Sequence changes in a nanobody facing a mixed greasy and charged surface on an ABM domain-containing protein

The site addressed here posed a mixed chemical problem. A greasy patch of phenylalanine, leucine, isoleucine and alanine lay beside acidic residues, a lysine and the exposed backbone of a strand. A binder had to cover the greasy part without stranding polar groups, while answering charges of both signs. The target was an ABM domain-containing protein from Pseudoalteromonas, and the binder was a nanobody. All structures and outcomes described below were computed; none was measured in a laboratory.

Target sequence: MSTNYVEIATFKLANGVTEADFLEQNEHFMAYIKAQPGLLYRSVSKHADSGVYTDLVYWNTLDDAKRVQAAFEHEPVCQQFAALIDKDSLSLALTEVVAQTPCSE

Starting nanobody sequence: QVQLQESGGGLVQAGGSLRLSCAASGTTFLIKRTGWYRQAPGKERELVASITNRGSTNYADSVKGRFTISRDNAKNTVYLQMNSLKPEDTAVYYCAVRLAFRPDYEGEYHYWGQGTQVTVSS

Here is the predicted structure of the unmutated complex.
Amino acid sequence: MSTNYVEIATFKLANGVTEADFLEQNEHFMAYIKAQPGLLYRSVSKHADSGVYTDLVYWNTLDDAKRVQAAFEHEPVCQQFAALIDKDSLSLALTEVVAQTPCSE
Amino acid sequence: QVQLQESGGGLVQAGGSLRLSCAASGTTFLIKRTGWYRQAPGKERELVASITNRGSTNYADSVKGRFTISRDNAKNTVYLQMNSLKPEDTAVYYCAVRLAFRPDYEGEYHYWGQGTQVTVSS
Repeated sequence: MSTNYVEIATFKLANGVTEADFLEQNEHFMAYIKAQPGLLYRSVSKHADSGVYTDLVYWNTLDDAKRVQAAFEHEPVCQQFAALIDKDSLSLALTEVVAQTPCSE
Repeated sequence: QVQLQESGGGLVQAGGSLRLSCAASGTTFLIKRTGWYRQAPGKERELVASITNRGSTNYADSVKGRFTISRDNAKNTVYLQMNSLKPEDTAVYYCAVRLAFRPDYEGEYHYWGQGTQVTVSS
């Protein structure tokens, strides 16, 4: 039984990027991430008033999460997704899951 | 990955000026912050100045008012203008970059240059 990890990123979109632009590229990134070993669950939510997005990803193992983080340096789909994000606004935590309820469905 | 090349170091008299350059290549669009560090013989490496992607700057107290960090995004180059140089500014100066999309708890900087020597004579 492996220890699961959750990756939590918060960010705003880069200047001139609309939510429609972001969601379109997110579909490509979602297809990529769904194919990655160890993906358990992902959701992207938004706080409407501030325009801050939260990207929450559960991984089976720490190594699974780290492999995809490293992919931002070489995978075009990761880089295209990253280009839509205001990097100065980005905060990213990768933490060990110590308790959770099972996901429905 | 990112490679960094420093240039602009050299020998200068006290009171003089130098401009250091840090040219970045590779996945430069991932750079979140660039910093200049220095290390004098027998001392620990210390932060001199840093600049974010949007231009927010930070300086060590010992260089405030004398050094200015700036960025040319078109050239992927960060500069350190060093004015009113003192013998105690003598050190090897390193540039370093922090990448986006890495956990905040990782170290402050992910890639480092090889360094450029600055020597200030009295």

In the starting model, binder Phe101, in CDR3, sat against target Phe72, Ala82, Ile85 and Leu90. Nearby, Pro103 covered Gln69, Leu92 and Leu94, while Asp104 hydrogen-bonded to Ser91 and to the backbone of Leu92. In CDR2, Arg54 formed a salt bridge with Asp86. In CDR1, Leu30 rested on Phe72 and Glu73. This design was the first incumbent.

The first candidate carried Lys32 to Ser in CDR1 and Arg54 to Phe in CDR2. Lys32 had lain against target Lys87 and hydrogen-bonded through its side chain to the backbone of Leu90; Arg54 had paired with Asp86 and also contacted Asp88. The candidate was a far poorer predicted binder, and the incumbent stayed. No reliable pose was obtained, so new contacts could not be read. Loss of positive charge beside two acids may have contributed, but the substitutions were not separated.

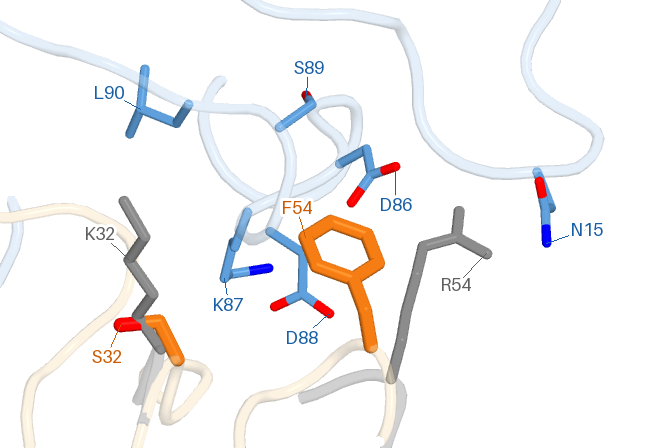
Binder substitutions Arg54 to Phe and Lys32 to Ser on the earlier design's pose, with old side chains gray, new ones orange and target residues, including Asp86, Lys87, Asp88 and Leu90, blue. Here and below, any dashes link polar atoms that lie close in one sampled model; the text goes by what most predictions agree on, which may be fewer bonds.

Next came Ile31 to Glu in CDR1 with Tyr111 to Phe in CDR3. Ile31 had only grazed target Lys87, whereas Tyr111 had contacted Glu73 and hydrogen-bonded to it. By the score the candidate was level with the incumbent, which was retained. Glu31 gained a salt bridge with Lys87, but Phe111 held no steady contact, and Gln1, Thr27 and Phe29 lost contacts too. The new charge pair was plausibly offset by these losses.

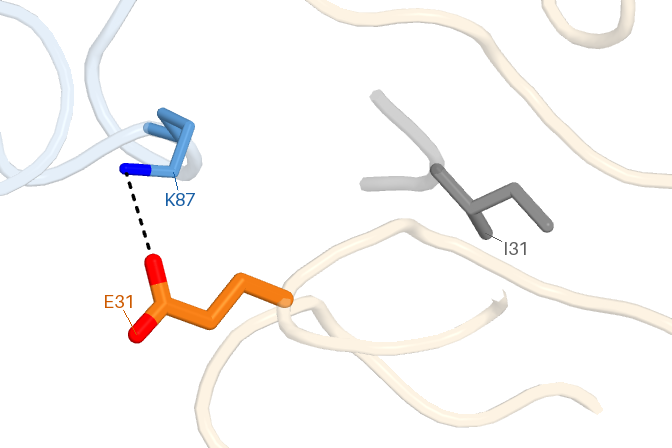
Binder substitution Ile31 to Glu, with the old binder laid onto the new pose, near target Lys87.

The following candidate combined Phe29 to Leu in CDR1 with Thr52 to Asn in CDR2. Phe29 had touched target Gln79 and hydrogen-bonded to Lys87 through its backbone; Thr52 had met Asp88 only lightly. This was a better predicted binder and became the incumbent. Leu29 kept Gln79 but not the Lys87 bond, while Asn52 settled more firmly against Asp88. A polar amide beside an acid is a reasonable match, though the gain belonged to the pair.

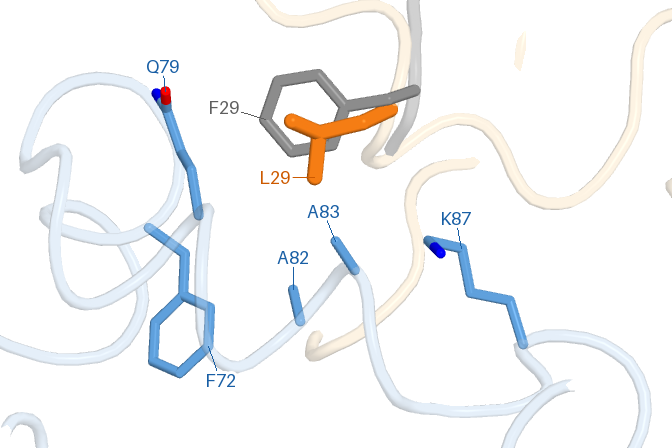
Binder substitution Phe29 to Leu near target Phe72, Gln79, Ala82, Ala83 and Lys87.

Arg54 to Lys was then tried alone. The arginine had paired with target Asp86, contacted Asp88 and made a backbone hydrogen bond to Asp88. Though the positive charge was conserved, the candidate was far inferior by the score and was not adopted. It gave no dependable pose. Lysine's smaller charged group may have been a weaker substitute for arginine's broad one between these acids.

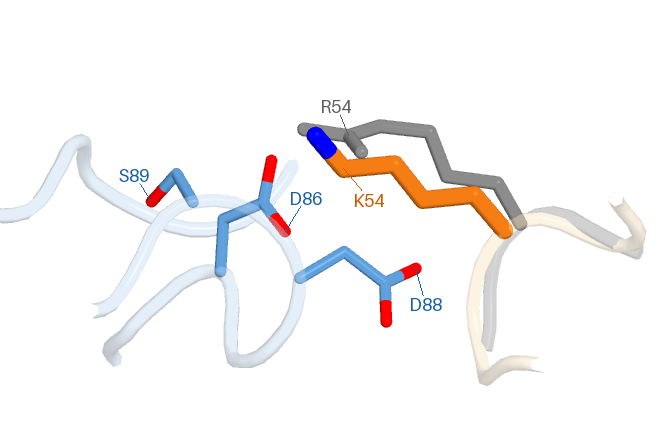
Binder substitution Arg54 to Lys on the earlier design's pose, near target Asp86, Asp88 and Ser89.

Thr28 to Ile in CDR1 and Tyr105 to Asp in CDR3 were introduced together. Thr28 had no steady target contact, and Tyr105 made only a slight one with Leu94. The result was superior by the score, and the candidate replaced the incumbent. Neither new residue touched the target steadily, so the contacts did not explain the improvement, nor could it be assigned to either substitution.

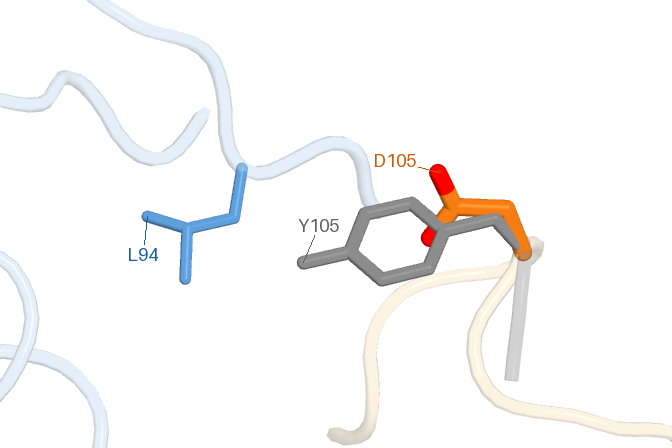
Binder substitution Tyr105 to Asp near target Leu94.

Attention moved to the greasy centre with Phe101 to Leu, accompanied by Glu106 to Asp, both in CDR3. Phe101 now touched target Phe72, Ala82, Ile85, Lys87 and Leu90; Glu106 touched nothing steadily. The candidate was a far poorer predicted binder, leaving the incumbent in place. Leu101 kept Phe72, Ala82 and Leu90 but lost Ile85 and Lys87, and Asp106 remained without contact. The smaller, non-aromatic side chain probably filled the patch less well, although the paired substitution left some doubt.

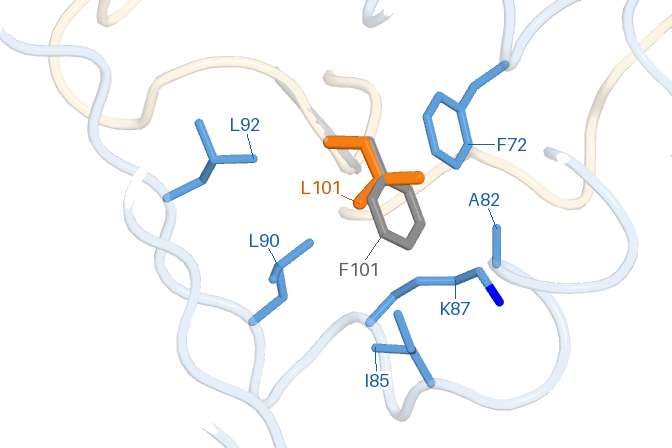
Binder substitution Phe101 to Leu near target Phe72, Ala82, Ile85, Lys87, Leu90 and Leu92.

A single substitution, Thr27 to Pro in CDR1, addressed a residue resting on target Glu73. The candidate scored about the same as the incumbent, which was kept. Pro27 still touched Glu73, while the backbone hydrogen bond from Gln1 to Glu73 disappeared. The surviving contact may be why little changed.

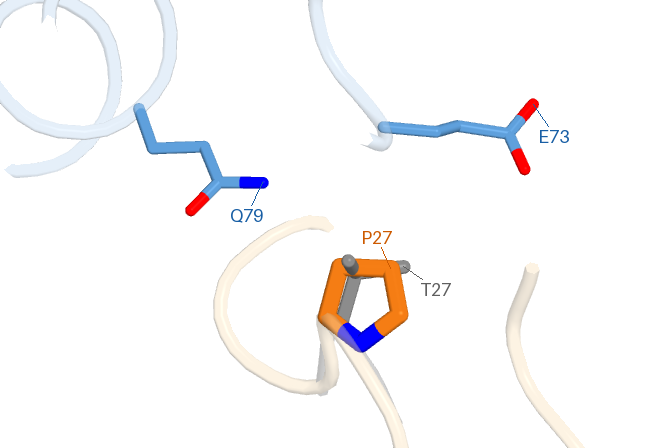
Binder substitution Thr27 to Pro near target Glu73 and Gln79.

Leu29 to Phe and Asn52 to Thr restored the starting residues at both positions. In the incumbent, Leu29 touched target Gln79 and Asn52 touched Asp88. The candidate was far inferior by the score and was set aside. Phe29 regained its backbone hydrogen bond to Lys87 and Thr52 gained one to Asp88, but Asn53 lost its side-chain contact with Asp88. These contacts did not account clearly for so large a drop; the result supported leucine and asparagine only as a pair.

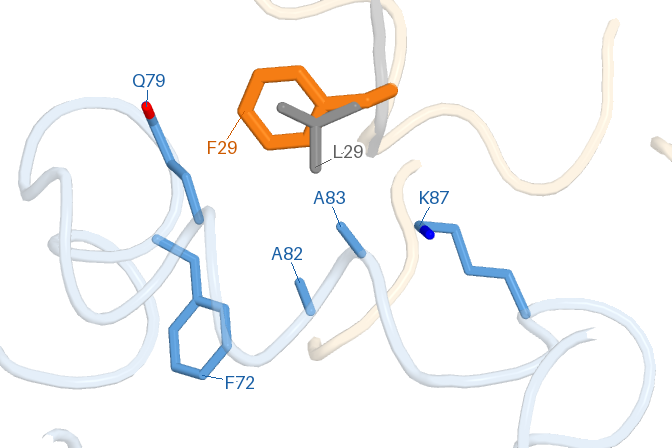
Binder substitution Leu29 to Phe near target Phe72, Gln79, Ala82, Ala83 and Lys87.

The next CDR3 pair was Phe101 to Met and Pro103 to Ser. Phe101 held the greasy centre, and Pro103 covered target Gln69, Leu92 and Leu94. The candidate was a poorer predicted binder, so the incumbent remained. Met101 lost Ile85 and Lys87; Ser103 gained a backbone hydrogen bond to Gln69 but no longer covered Leu92. Reduced greasy and aromatic contact could explain the decline, with the two contributions unresolved.

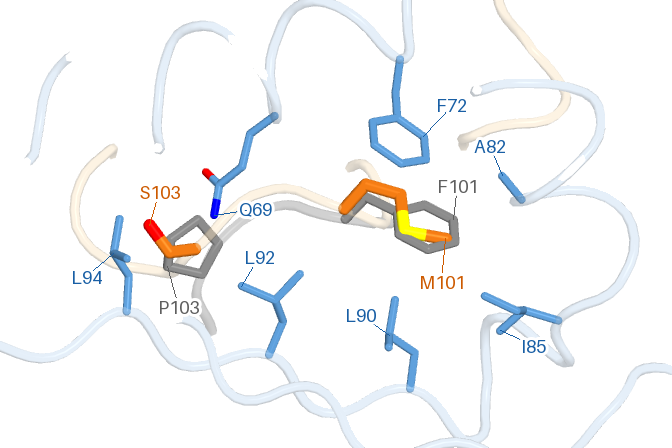
Binder substitutions Phe101 to Met and Pro103 to Ser near target Gln69, Phe72, Ala82, Ile85, Leu90, Leu92 and Leu94.

Asn53 to Arg in CDR2 was joined to Arg102 to Val in CDR3. Asn53 had touched target Asp88 and hydrogen-bonded to it through both side chain and backbone; Arg102 had formed a salt bridge with Glu73. The score was essentially unchanged, and the incumbent was not replaced. Arg53 retained the backbone bond and touched Lys87 and Asp88, while Val102 only brushed Leu92. Arginine's attraction to Asp88 may have helped offset the lost charge pair.

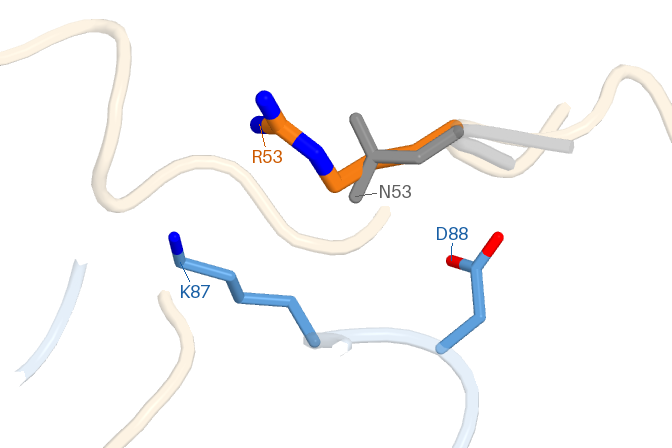
Binder substitution Asn53 to Arg near target Lys87 and Asp88.

Asn53 to Arg reappeared with a different partner, Phe101 to Pro. The old residues were again the polar partner of target Asp88 and the aromatic ring on Phe72, Ala82, Ile85, Lys87 and Leu90. This candidate was far poorer as a predicted binder, and the incumbent stood. No trustworthy pose emerged. Since Arg53 had been tolerated in other company, loss of the aromatic ring was the likelier cause, but this was not isolated.

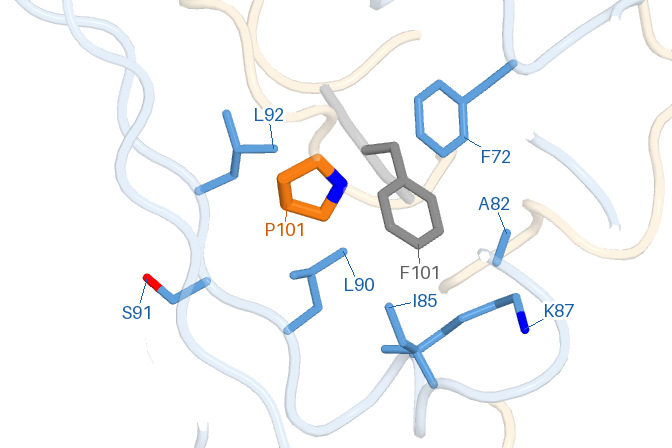
Binder substitution Phe101 to Pro on the earlier design's pose, near target Phe72, Ala82, Ile85, Lys87, Leu90, Ser91 and Leu92.

Arg102 to Asn and Pro103 to Asp followed in CDR3. Arg102 had paired with target Glu73, and Pro103 had covered Gln69, Leu92 and Leu94. By the score the candidate was far inferior, and it was not carried forward. The model gave no pose firm enough for reading contacts. A charged aspartate facing two leucines was probably unfavourable, though the loss of Arg102 could also have mattered.

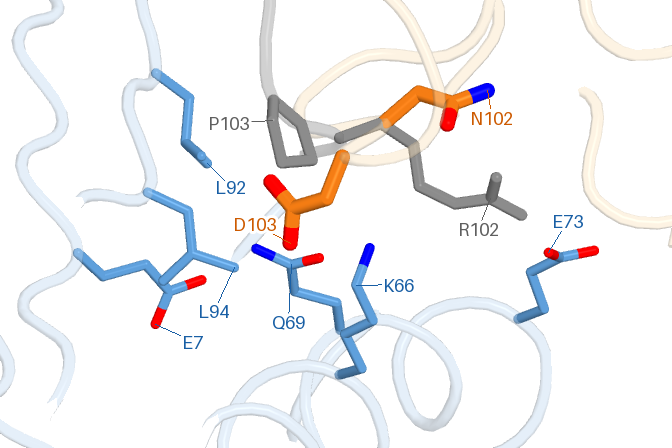
Binder substitutions Pro103 to Asp and Arg102 to Asn on the earlier design's pose, near target Glu7, Lys66, Gln69, Glu73, Leu92 and Leu94.

Ile28 to Thr was combined with a second test of Arg54 to Lys. Ile28 had no steady contact, while Arg54 now formed salt bridges with both target Asp86 and Asp88. The candidate was again a far poorer predicted binder, and the incumbent was unchanged. Lys54 kept the pair with Asp86 but lost that with Asp88; Leu29 and Asn53 also lost contacts. The weaker charge pairing was a plausible cause, with Thr28 a possible contributor.

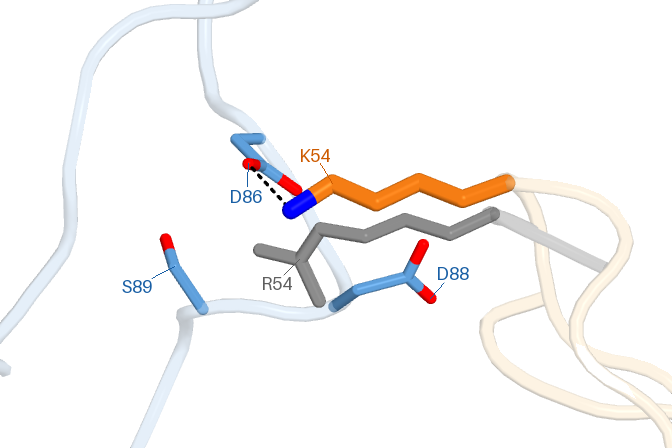
Binder substitution Arg54 to Lys near target Asp86, Asp88 and Ser89.

Leu30 to Asn, in CDR1, was made alone. The leucine had rested on target Phe72 and Glu73. The candidate proved far inferior by the score and was rejected. Asn30 formed a side-chain hydrogen bond to the backbone of Phe72, but the leucine's contacts were gone, as was Leu29's contact with Gln79. A polar amide was probably a poor replacement for a greasy side chain beside Phe72.

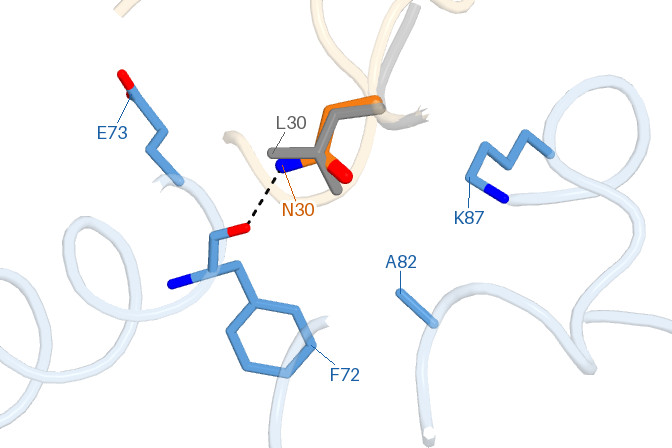
Binder substitution Leu30 to Asn near target Phe72, Glu73, Ala82 and Lys87.

Tyr109 to Ala, in CDR3, removed a large side chain that had no steady target contact. This candidate was a better predicted binder and became the incumbent. Ala109 had no steady contact either, and no contacts changed elsewhere, so the interface offered no explanation for the gain.

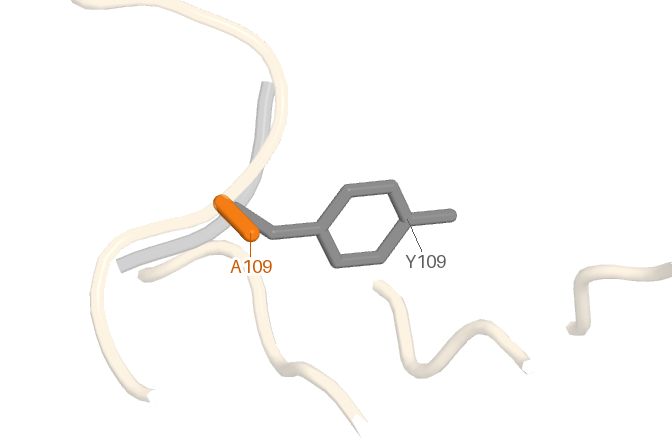
Binder substitution Tyr109 to Ala, with no target residue close enough to be drawn.

Asn52 to Tyr and Pro103 to Leu were then tried together. Asn52 had touched target Asp88, and Pro103 had covered Gln69, Leu92 and Leu94. The outcome was far poorer predicted binding, and the incumbent was retained. Tyr52 still touched Asp88 and Leu103 even added Ala93, but Lys32 lost its hydrogen bond to the backbone of Leu90 and Asn53 lost its side-chain bond to Asp88. The bulkier side chains may have disturbed these polar contacts.

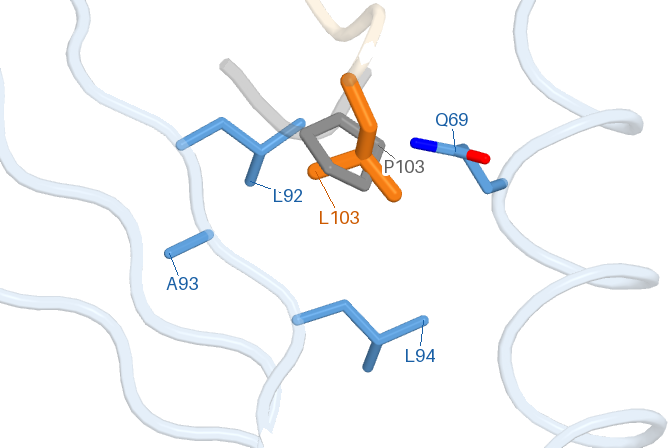
Binder substitution Pro103 to Leu near target Gln69, Leu92, Ala93 and Leu94.

At position 30, Leu30 to Phe replaced one greasy residue with a larger one. The leucine had again been resting on target Phe72 and Glu73. By the score the candidate was far inferior, and the incumbent remained. Phe30 kept both contacts and added Gln79 and Ala82, yet Thr27 and Leu99 lost contact with Glu73 and Tyr111 lost its hydrogen bond there. The larger ring probably fitted only at its neighbours' expense.

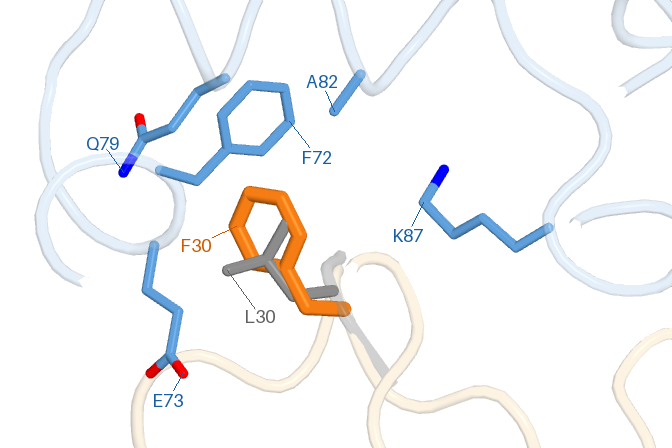
Binder substitution Leu30 to Phe near target Phe72, Glu73, Gln79, Ala82 and Lys87.

Phe101 to Val was paired with Asp104 to Leu, both in CDR3. Phe101 covered the greasy centre, while Asp104 hydrogen-bonded to target Ser91 and to the backbone of Leu92 through its side chain, with a further bond between the two backbones. The candidate was a far poorer predicted binder and did not displace the incumbent. Without a reliable pose, its contacts remained unknown. Loss of the aromatic ring and of the aspartate's hydrogen-bonding ability were both plausible causes.

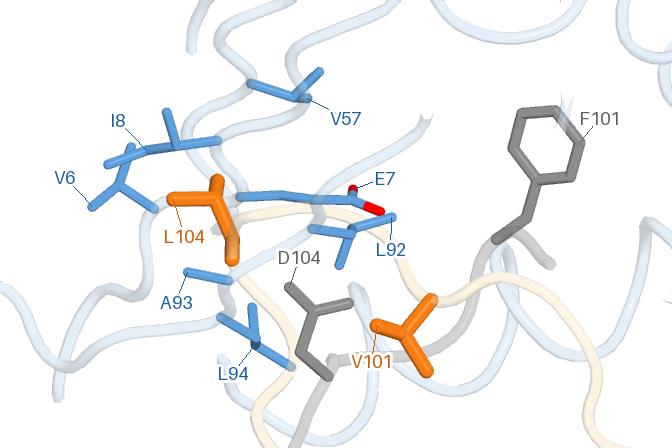
Binder substitutions Phe101 to Val and Asp104 to Leu on the earlier design's pose, near target Val6, Glu7, Ile8, Val57, Leu92, Ala93 and Leu94.

The overall best design was therefore the incumbent established by Tyr109 to Ala. It also carried Phe29 to Leu, Thr52 to Asn, Thr28 to Ile and Tyr105 to Asp, and was a far better predicted binder than the starting nanobody.

Final nanobody sequence: QVQLQESGGGLVQAGGSLRLSCAASGTILLIKRTGWYRQAPGKERELVASINNRGSTNYADSVKGRFTISRDNAKNTVYLQMNSLKPEDTAVYYCAVRLAFRPDDEGEAHYWGQGTQVTVSS

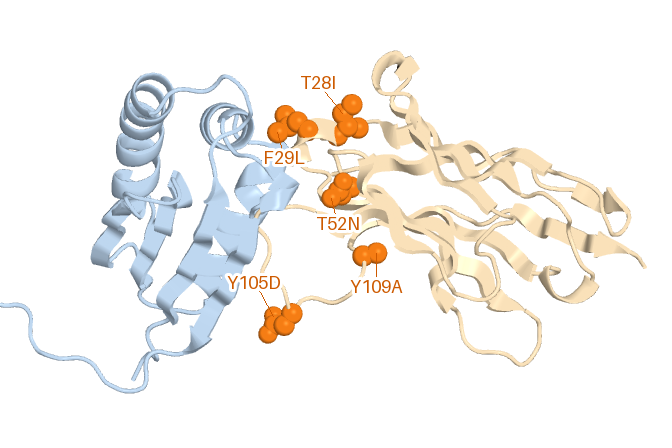
The whole final complex, with the target pale blue, the binder pale orange and the side chains that differ from the start shown as orange spheres.

Taken together, the predictions favored a binder that matched the greasy and charged parts of this target separately. Position 101 called for phenylalanine over target Phe72, Ala82, Ile85, Lys87 and Leu90: leucine, methionine, proline and valine all accompanied losses, though each came with another substitution. Position 30 favored leucine specifically, since asparagine and phenylalanine each failed alone in the predictions. Position 54 favored arginine facing Asp86 and Asp88; lysine was much worse alone, so positive charge by itself was not enough. Proline at 103, over Leu92 and Leu94, and aspartate at 104, beside Ser91 and Leu92, also looked worth keeping, but their replacements were never tested alone. Leucine at 29 with asparagine at 52 was favored as a pair. Positions 27 and 53 appeared more tolerant, the latter accepting arginine in one combination. The gains involving positions 28, 105 and 109 showed that residues with little or no target contact could still affect the score, for reasons the contacts did not reveal. The predictions advised against shrinking the aromatic centre, placing polar groups on the greasy patch, or adding bulk merely to gain contacts.